# Reshaping a minibinder for caffeoyl-CoA O-methyltransferase

The surface covered by this binder was a largely helical patch, edged by loop, on caffeoyl-CoA O-methyltransferase, an enzyme of lignin synthesis in flowering plants. Every structure and outcome here was computed rather than measured, with each mutation's effect judged from the modelled interface.

Target sequence: MTTFADEGQFLSMLLKLIYAKNTMEIGVYTGYSLLATALALPDDGKILAMDINRENYELGLPVIEKADVAHKIEFREGPALPVLDQMLEDKANHGSYDFIFVDADKDNYINYHKRLIDLVKVGGVIGYDNTLWNGSVAQPADAPMRKYVRYYRDFVMELNKALAADPRIEICMLPVGDGITLYRRIP

Starting binder, 90 residues: GRERRREKLREIVEVAADIAKEKDPLLGVLRAFSFIMRQFRRLGDDDDDDDDDDDRVSPEDAIEVLRAVFPDDEEYFELLRAAARRLFAR

The two are predicted to dock like this:
């Protein structure tokens, strides 16, 4: 029944279409999107990957190493916002990223947008993993997870409102995987 | 209870096996693993269930699911078994 799009194939195609080489990923978890990105990039492609816990990165790292693409990844442990603020202090980082993917704490998505818009190049793309459905296809209607989904809905709505009003970008919302909100920085 | 937990585990296996059918097999492995571990974290973290030790998610439960999803892929199973044990050891 589901026409559920393969998120890995979507990322692969997107990255190739925009000729991405210098990328960032905020939120690694088990490394699925990180692996998909690393596979799609050219051999000299780069990913700056951030997660609050290195342990999350290490869950999927053996699989990423088996795929022979771990050399493309530079991992930094810790909260992303301080790293982004530090990067913005160096003007060489402004407009230097081709693609940025965010799959992390939804309540910070608006804070990430405020920083990432200056780091992504004009014409570059940022994806926010929209997890309103949170991958729970078989949960009972009254599961506690529903409160979790309800809680993050407000933050996603706040982000979408801010993105819709931001004249520096074009926005597109796609039913790929758990939902992806994309924007492209425009001149 | 125990029957609800077993039914839920069976549902997790069915969904995980389906989403593991990615064009790239290593992507399928991580997609299925991510889904499984996310489900098991919910079962272990759900405080609305006041049942005794029978409701606790164990590494053996996650390993059983991983084995069922990857029945012929011993190398992938071993990689994921180590990762699952680390995730549940905290």
């Amino acid at each position: 029944m589901t026409t559920f799009a393969d998120e890995g194939q979507f990322l692969s195609m997107l990255l190739k279409l925009i000729y991405a080489k210098n990328t960032m990923e905020i939120g690694v978890y088990t490394g699925y999107s990180l692996l998909a990105t690393a596979l799609a990039l050219p051999d000299d492609g780069k990913i700056l990957a951030m997660d609050i816990n290195r342990e999350n990165y290490e869950l999927g790292l053996p699989v990423i190493e088996k795929a022979d693409v771990a050399h493309k990844i530079e991992f930094r442990e810790g909260p992303a916002l301080p790293v982004l603020d530090q990067m913005l202090e160096d003007k060489a980082n402004h407009g230097s990223y081709d693609f940025i993917f965010v799959d992390a704490d939804k309540d910070n998505y608006i804070n990430y947008h405020k920083r990432l818009i200056d780091l992504v190049k004009v014409g570059g793309v940022i994806g926010y993993d929209n997890t309103l459905w949170n991958g729970s296809v078989a949960q009972p209607a009254d599961a506690p997870m529903r409160k979790y989904v309800r809680y993050y809905r407000d933050f996603v709505m706040e982000l979408n409102k801010a993105l819709a009003a931001d004249p520096r970008i074009e926005i597109c919302m796609l039913p790929v995987g758990d939902g992806i909100t994309l924007y492209r920085r425009i001149p | 209870g125990r029957e609800r937990r077993r039914e839920k585990l069976r549902e997790i296996v069915e969904v995980a096996a389906d989403i593991a059918k990615e064009k790239d097999p290593l992507l399928g492995v991580l997609r299925a693993f991510s889904f499984i571990m996310r489900q098991f974290r919910r079962l272990g973290d759900d405080d609305d269930d006041d049942d005794d030790d029978d409701d606790r998610v164990s590494p053996e439960d996650a390993i059983e699911v991983l084995r069922a999803v990857f029945p012929d892929d011993e190398e992938y199973f071993e990689l994921l078994r180590a990762a699952a044990r680390r995730l549940f050891a905290r």

In the starting design, the binder's helix 2 laid Leu26, Leu27 and Leu30 across a mostly nonpolar stretch that included the target's Tyr32, Leu35 and Val63. Helix 4 ran along the target's Leu59 and Pro62, with salt bridges to Glu58 and Lys66. This design was the first lead.

## 1. R86N

R86N lowered predicted affinity. The binder's Arg86, on helix 4, had formed a salt bridge with the target's Glu58. The shorter, neutral asparagine only grazed the target's Glu55, and the binder shifted, suggesting that charge or reach mattered here.

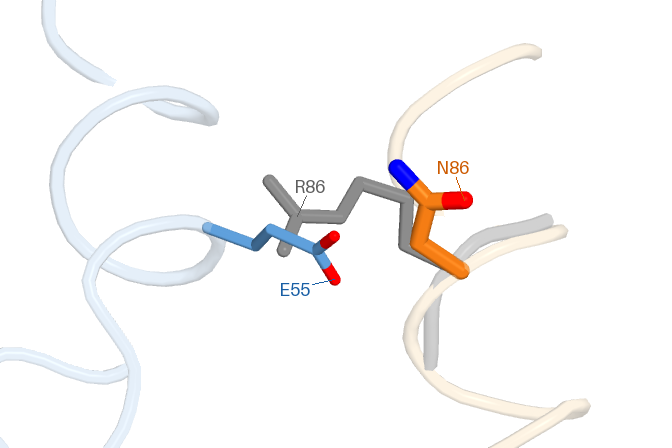
R86N near the target's Glu55, with the old binder overlaid on the new pose, the old side chain in gray, the new in orange and target residues in blue. Dashes in these pictures mark polar contacts in a single prediction; the description keeps to bonds found in a majority of the models.

## 2. R86F

The R86F mutant was less likely to bind, by the model. Phenylalanine traded the Glu58 salt bridge for packing against the target's Leu59. The binder moved, making new contacts through Phe33, Met37 and Glu78 while losing those of Tyr76 and Ala83. Nonpolar packing apparently could not replace a long, positively charged side chain.

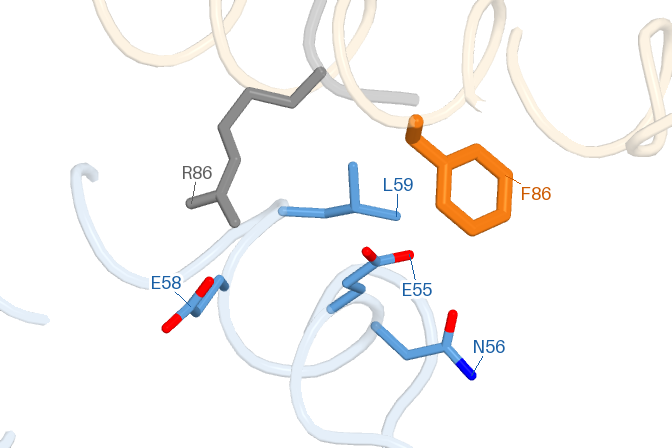
R86F with the target's Glu55, Asn56, Glu58 and Leu59.

## 3. R31Y

R31Y was predicted to be harmful. The binder's Arg31, on helix 2, had rested against the target's Tyr32. A tyrosine might in principle stack there, but the mutant could not be placed reliably, so its contacts offered no explanation.

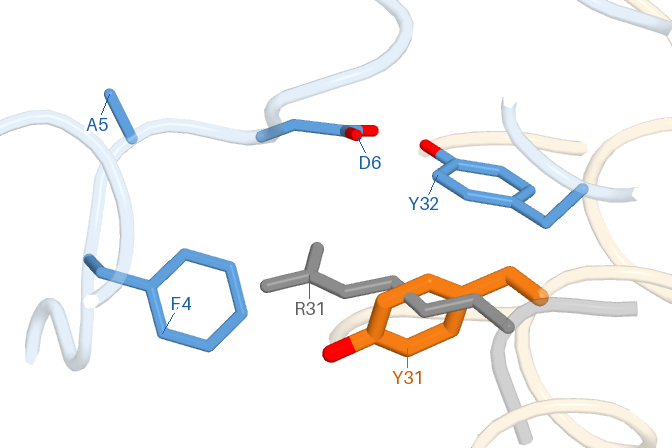
R31Y with the target's Phe4, Ala5, Asp6 and Tyr32.

## 4. R31W

Tryptophan at the same position, R31W, also brought a predicted loss. Again, arginine's contact with Tyr32 gave way to an uncertain placement of the binder. Perhaps neither ring could supply arginine's flexibility and positive charge.

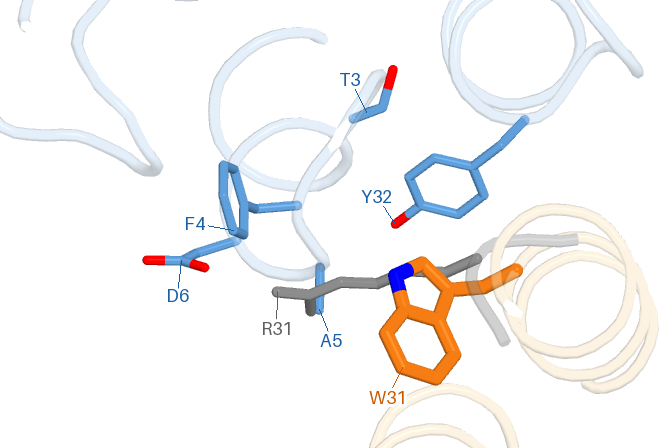
R31W with the target's Thr3, Phe4, Ala5, Asp6 and Tyr32.

## 5. L30I

L30I was predicted to diminish binding. On helix 2, the binder's Leu30 had nestled among the target's Gly31, Tyr32, Leu35 and Val63. Isoleucine kept those neighbours and added Thr30 and Gly60, while the binder's Tyr76 lost touch with Lys66. Isoleucine branches closer to the backbone, a shape that may have fitted less well despite the extra contacts.

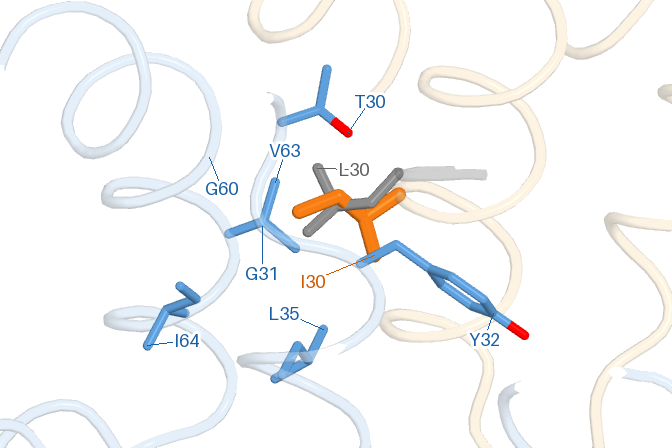
L30I among target residues including Gly31, Tyr32, Leu35 and Val63.

## 6. S34N

With S34N, predicted affinity was higher. The binder's Ser34, on helix 2, had simply leaned on the target's Thr30. Asparagine kept that contact, added a hydrogen bond to Thr30 and reached Tyr32, while the binder's Arg86 settled against Leu59. The longer amide plausibly suited this polar loop edge. The mutant became the current lead.

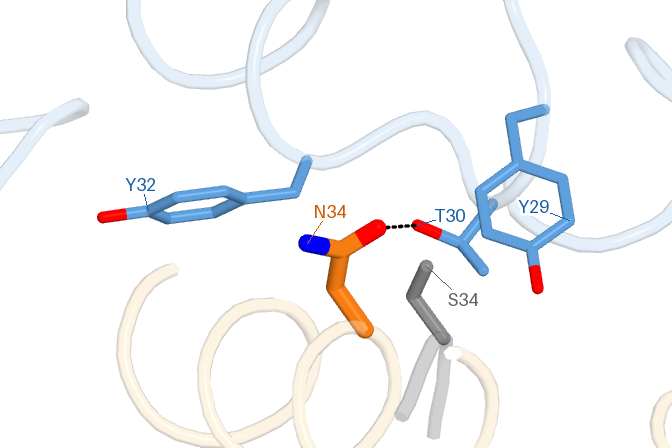
S34N with the target's Tyr29, Thr30 and Tyr32.

## 7. A82I

A82I produced a predicted loss. Neither alanine nor isoleucine at this helix 4 position touched the target consistently, so the contacts did not explain it. Isoleucine's weaker preference for helices was one possible cause.

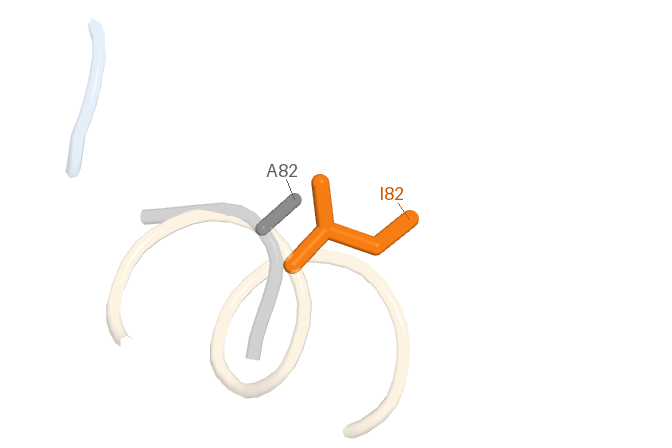
A82I, with no target residue close enough to draw.

## 8. R86K

R86K was predicted to be harmless, with no clear gain. In the current lead, Arg86 lay against the target's Leu59, and lysine did likewise. Unlike asparagine or phenylalanine, it preserved both a long, flexible stem and a positive charge near acidic target residues, which probably made it an adequate substitute. The lead kept arginine.

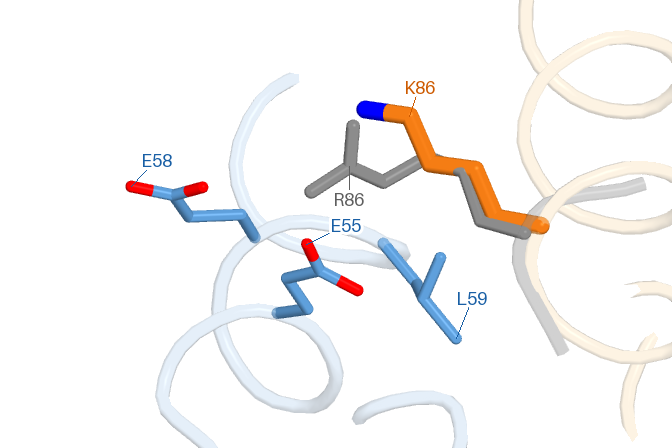
R86K with the target's Glu55, Glu58 and Leu59.

## 9. D47V

Predicted affinity was essentially unchanged by D47V. This position lay in the binder's aspartate-rich loop, where neither side chain made lasting contact with the target. The mutation was not kept.

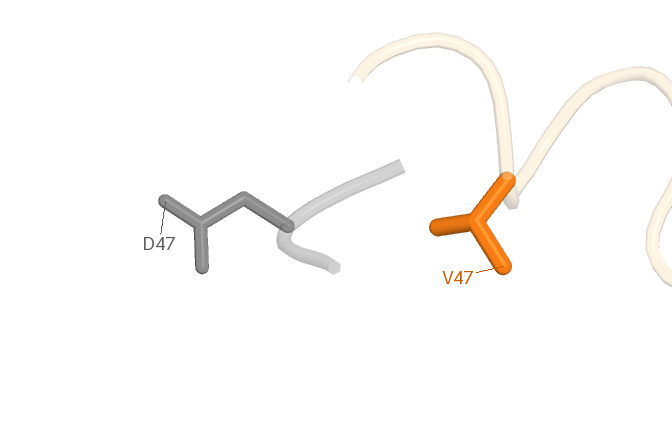
D47V, with the old binder overlaid on the new pose and no target residue close enough to draw.

## 10. L30V

L30V made the binder far less likely to bind, by the model. Leucine had sat between the target's Gly31, Tyr32, Leu35 and Val63, but with valine no dependable binding arrangement emerged. Valine shares isoleucine's early branch and is smaller, so both results suggested a need for leucine's shape and reach.

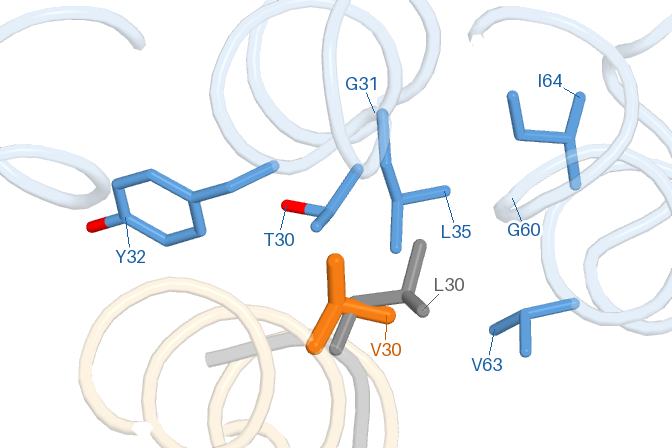
L30V among target residues including Gly31, Tyr32, Leu35 and Val63.

## 11. E22L

E22L lowered predicted affinity. The binder's loop residue Glu22 had sat near the like charge of the target's Asp6. Leucine removed that apparent repulsion but merely brushed Gln9, while the binder's Leu30 picked up Gly60. Glutamate had hydrogen-bonded to Tyr32 in the starting design, so its polar tip may have been worth more than the repulsion cost.

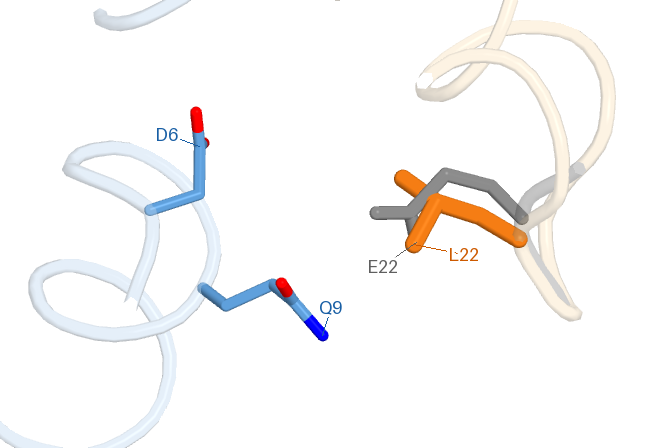
E22L with the target's Asp6 and Gln9.

## 12. R31V

A large predicted loss followed R31V. In the current lead, the binder's Arg31 lay against the target's Tyr32 and Asp6 and formed a salt bridge with the latter. With valine, the binder's position became uncertain. Tyrosine, tryptophan and valine all lack arginine's charge and flexible reach, a plausible common reason for their losses.

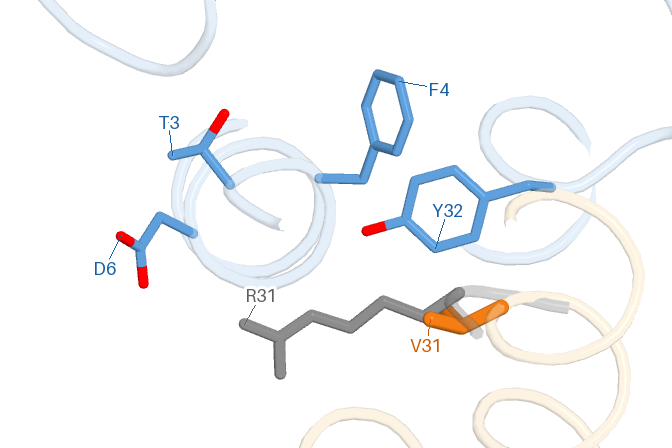
R31V with the target's Thr3, Phe4, Asp6 and Tyr32.

## 13. R38A

R38A was predicted to boost binding. The binder's Arg38, on helix 2, had touched the target's Tyr29 and formed a salt bridge with Asp103, whereas alanine made no regular contact.

Elsewhere, the binder's Glu22 packed against Tyr32 and hydrogen-bonded to it, and Asp24 met Leu39. Asn34 lost its packing against Thr30 and Tyr32, and Leu87 left Tyr29. Removing the bulky arginine may have let the binder seat better overall. This mutant, carrying S34N+R38A, became the current lead.

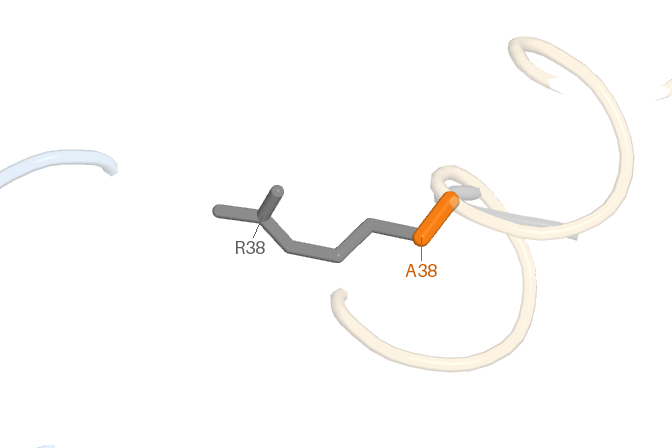
R38A, with the old binder overlaid on the new pose and no target residue close enough to draw.

## 14. Y76V

The Y76V mutant was more likely to bind, by the model. The binder's Tyr76, on helix 4, had pressed against the target's Lys66, which valine hardly reached. The binder's Leu30 also lost contact with Gly31. These lost contacts did not account for the gain, though a smaller side chain may have eased crowding. The current lead now carried S34N+R38A+Y76V.

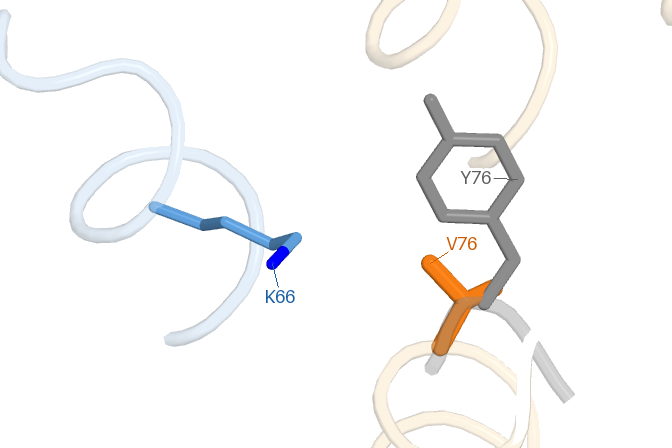
Y76V with the target's Lys66.

## 15. A38R

Restoring arginine with A38R was predicted to be harmful. Where alanine had stayed clear of the target, arginine just skimmed Tyr29, without its earlier salt bridge, and the binder's Leu30 regained Gly31. The predictions thus favored alanine with either tyrosine or valine at position 76, and it stayed.

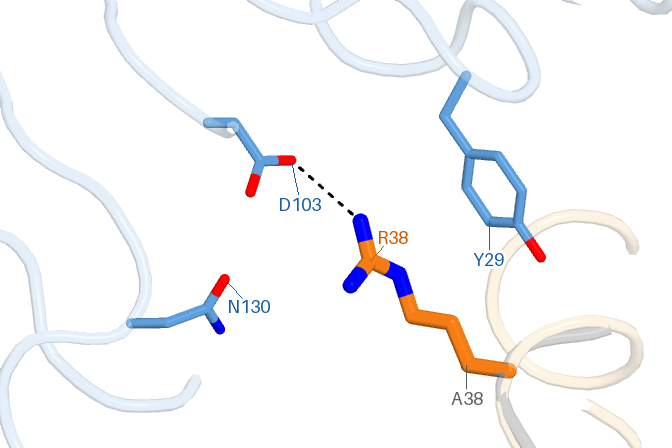
A38R with the target's Tyr29, Asp103 and Asn130, with the old binder overlaid on the new pose.

## 16. R86K

On this newer lead, R86K again left predicted affinity about level. Arg86 was by now only in light contact with the target's Glu58 and Leu59, while lysine lay against Leu59. Either long, basic side chain seemed to serve, and arginine remained.

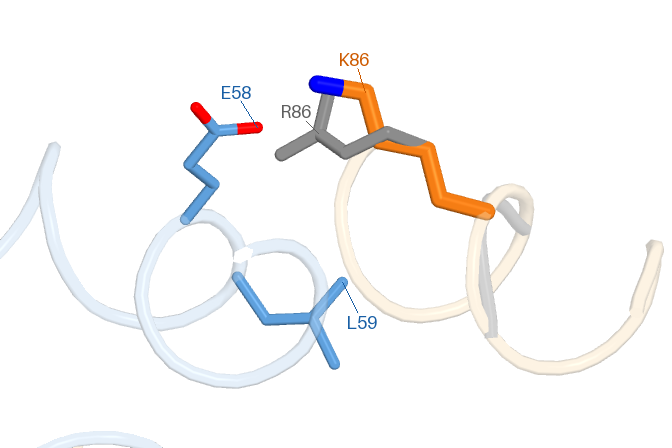
R86K with the target's Glu58 and Leu59.

## 17. D18E

D18E was predicted to be neutral. The binder's Asp18, on helix 1, had no persistent target contact, and the longer glutamate kept the same charge while only grazing the target's Met1. The current lead stood.

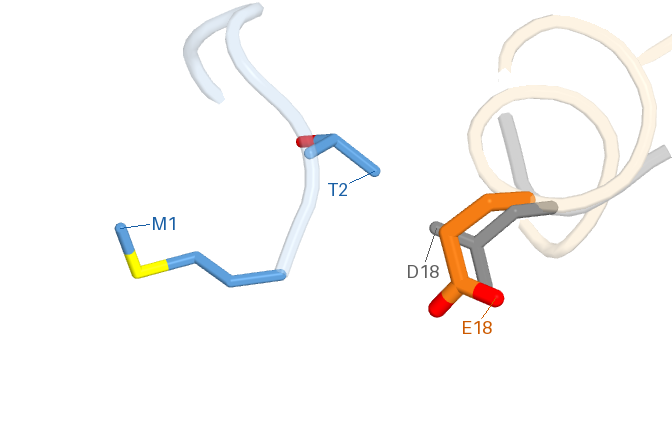
D18E with the target's Met1 and Thr2.

## What this target wanted

The best design was S34N+R38A+Y76V, which had a confidently modelled interface and was far more likely to bind than the starting design, by the model.

Final binder: GRERRREKLREIVEVAADIAKEKDPLLGVLRAFNFIMAQFRRLGDDDDDDDDDDDRVSPEDAIEVLRAVFPDDEEVFELLRAAARRLFAR

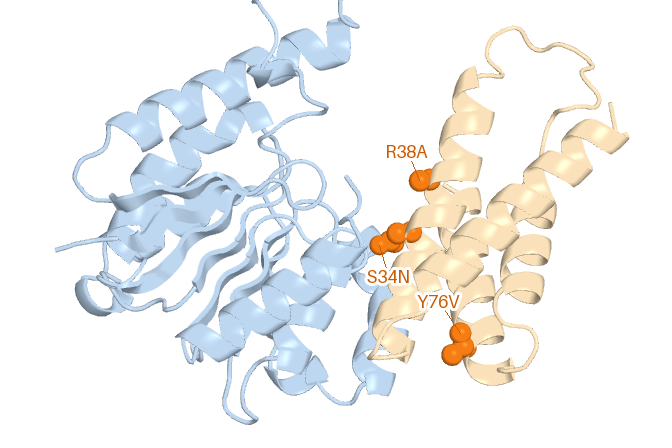
The whole final complex, with the target in pale blue, the binder in pale orange and side chains that differ from the start as orange spheres.

Helix 2 carried the nonpolar centre of the interface. The binder's Leu26 covered the target's Val63, Lys66 and Ala67, Leu27 covered Tyr32, Leu35, Ala36 and Leu39, and Leu30 lay among Tyr32, Leu35 and Val63. On helix 4, Leu79 met the target's Pro62, and Ala83 and Leu87 met Leu59. The binder's Glu75 and Arg90 formed salt bridges with the target's Lys66 and Glu55, respectively. Of these binder positions, only 30 was varied, and the predictions favored leucine over isoleucine and especially valine.

Around that centre, the predictions favored glutamate at binder position 22 and arginine at 31, both against the target's Tyr32, and asparagine at 34 for a hydrogen bond to Thr30. They favored a long, basic residue at 86, and smaller side chains at the margins, with alanine at 38 and valine at 76.

They argued against aromatic residues or valine at 31, leucine at 22, asparagine or phenylalanine at 86, and isoleucine at 82. They also argued against keeping a side chain merely because it touched the target, since two of the predicted gains came from giving contacts up.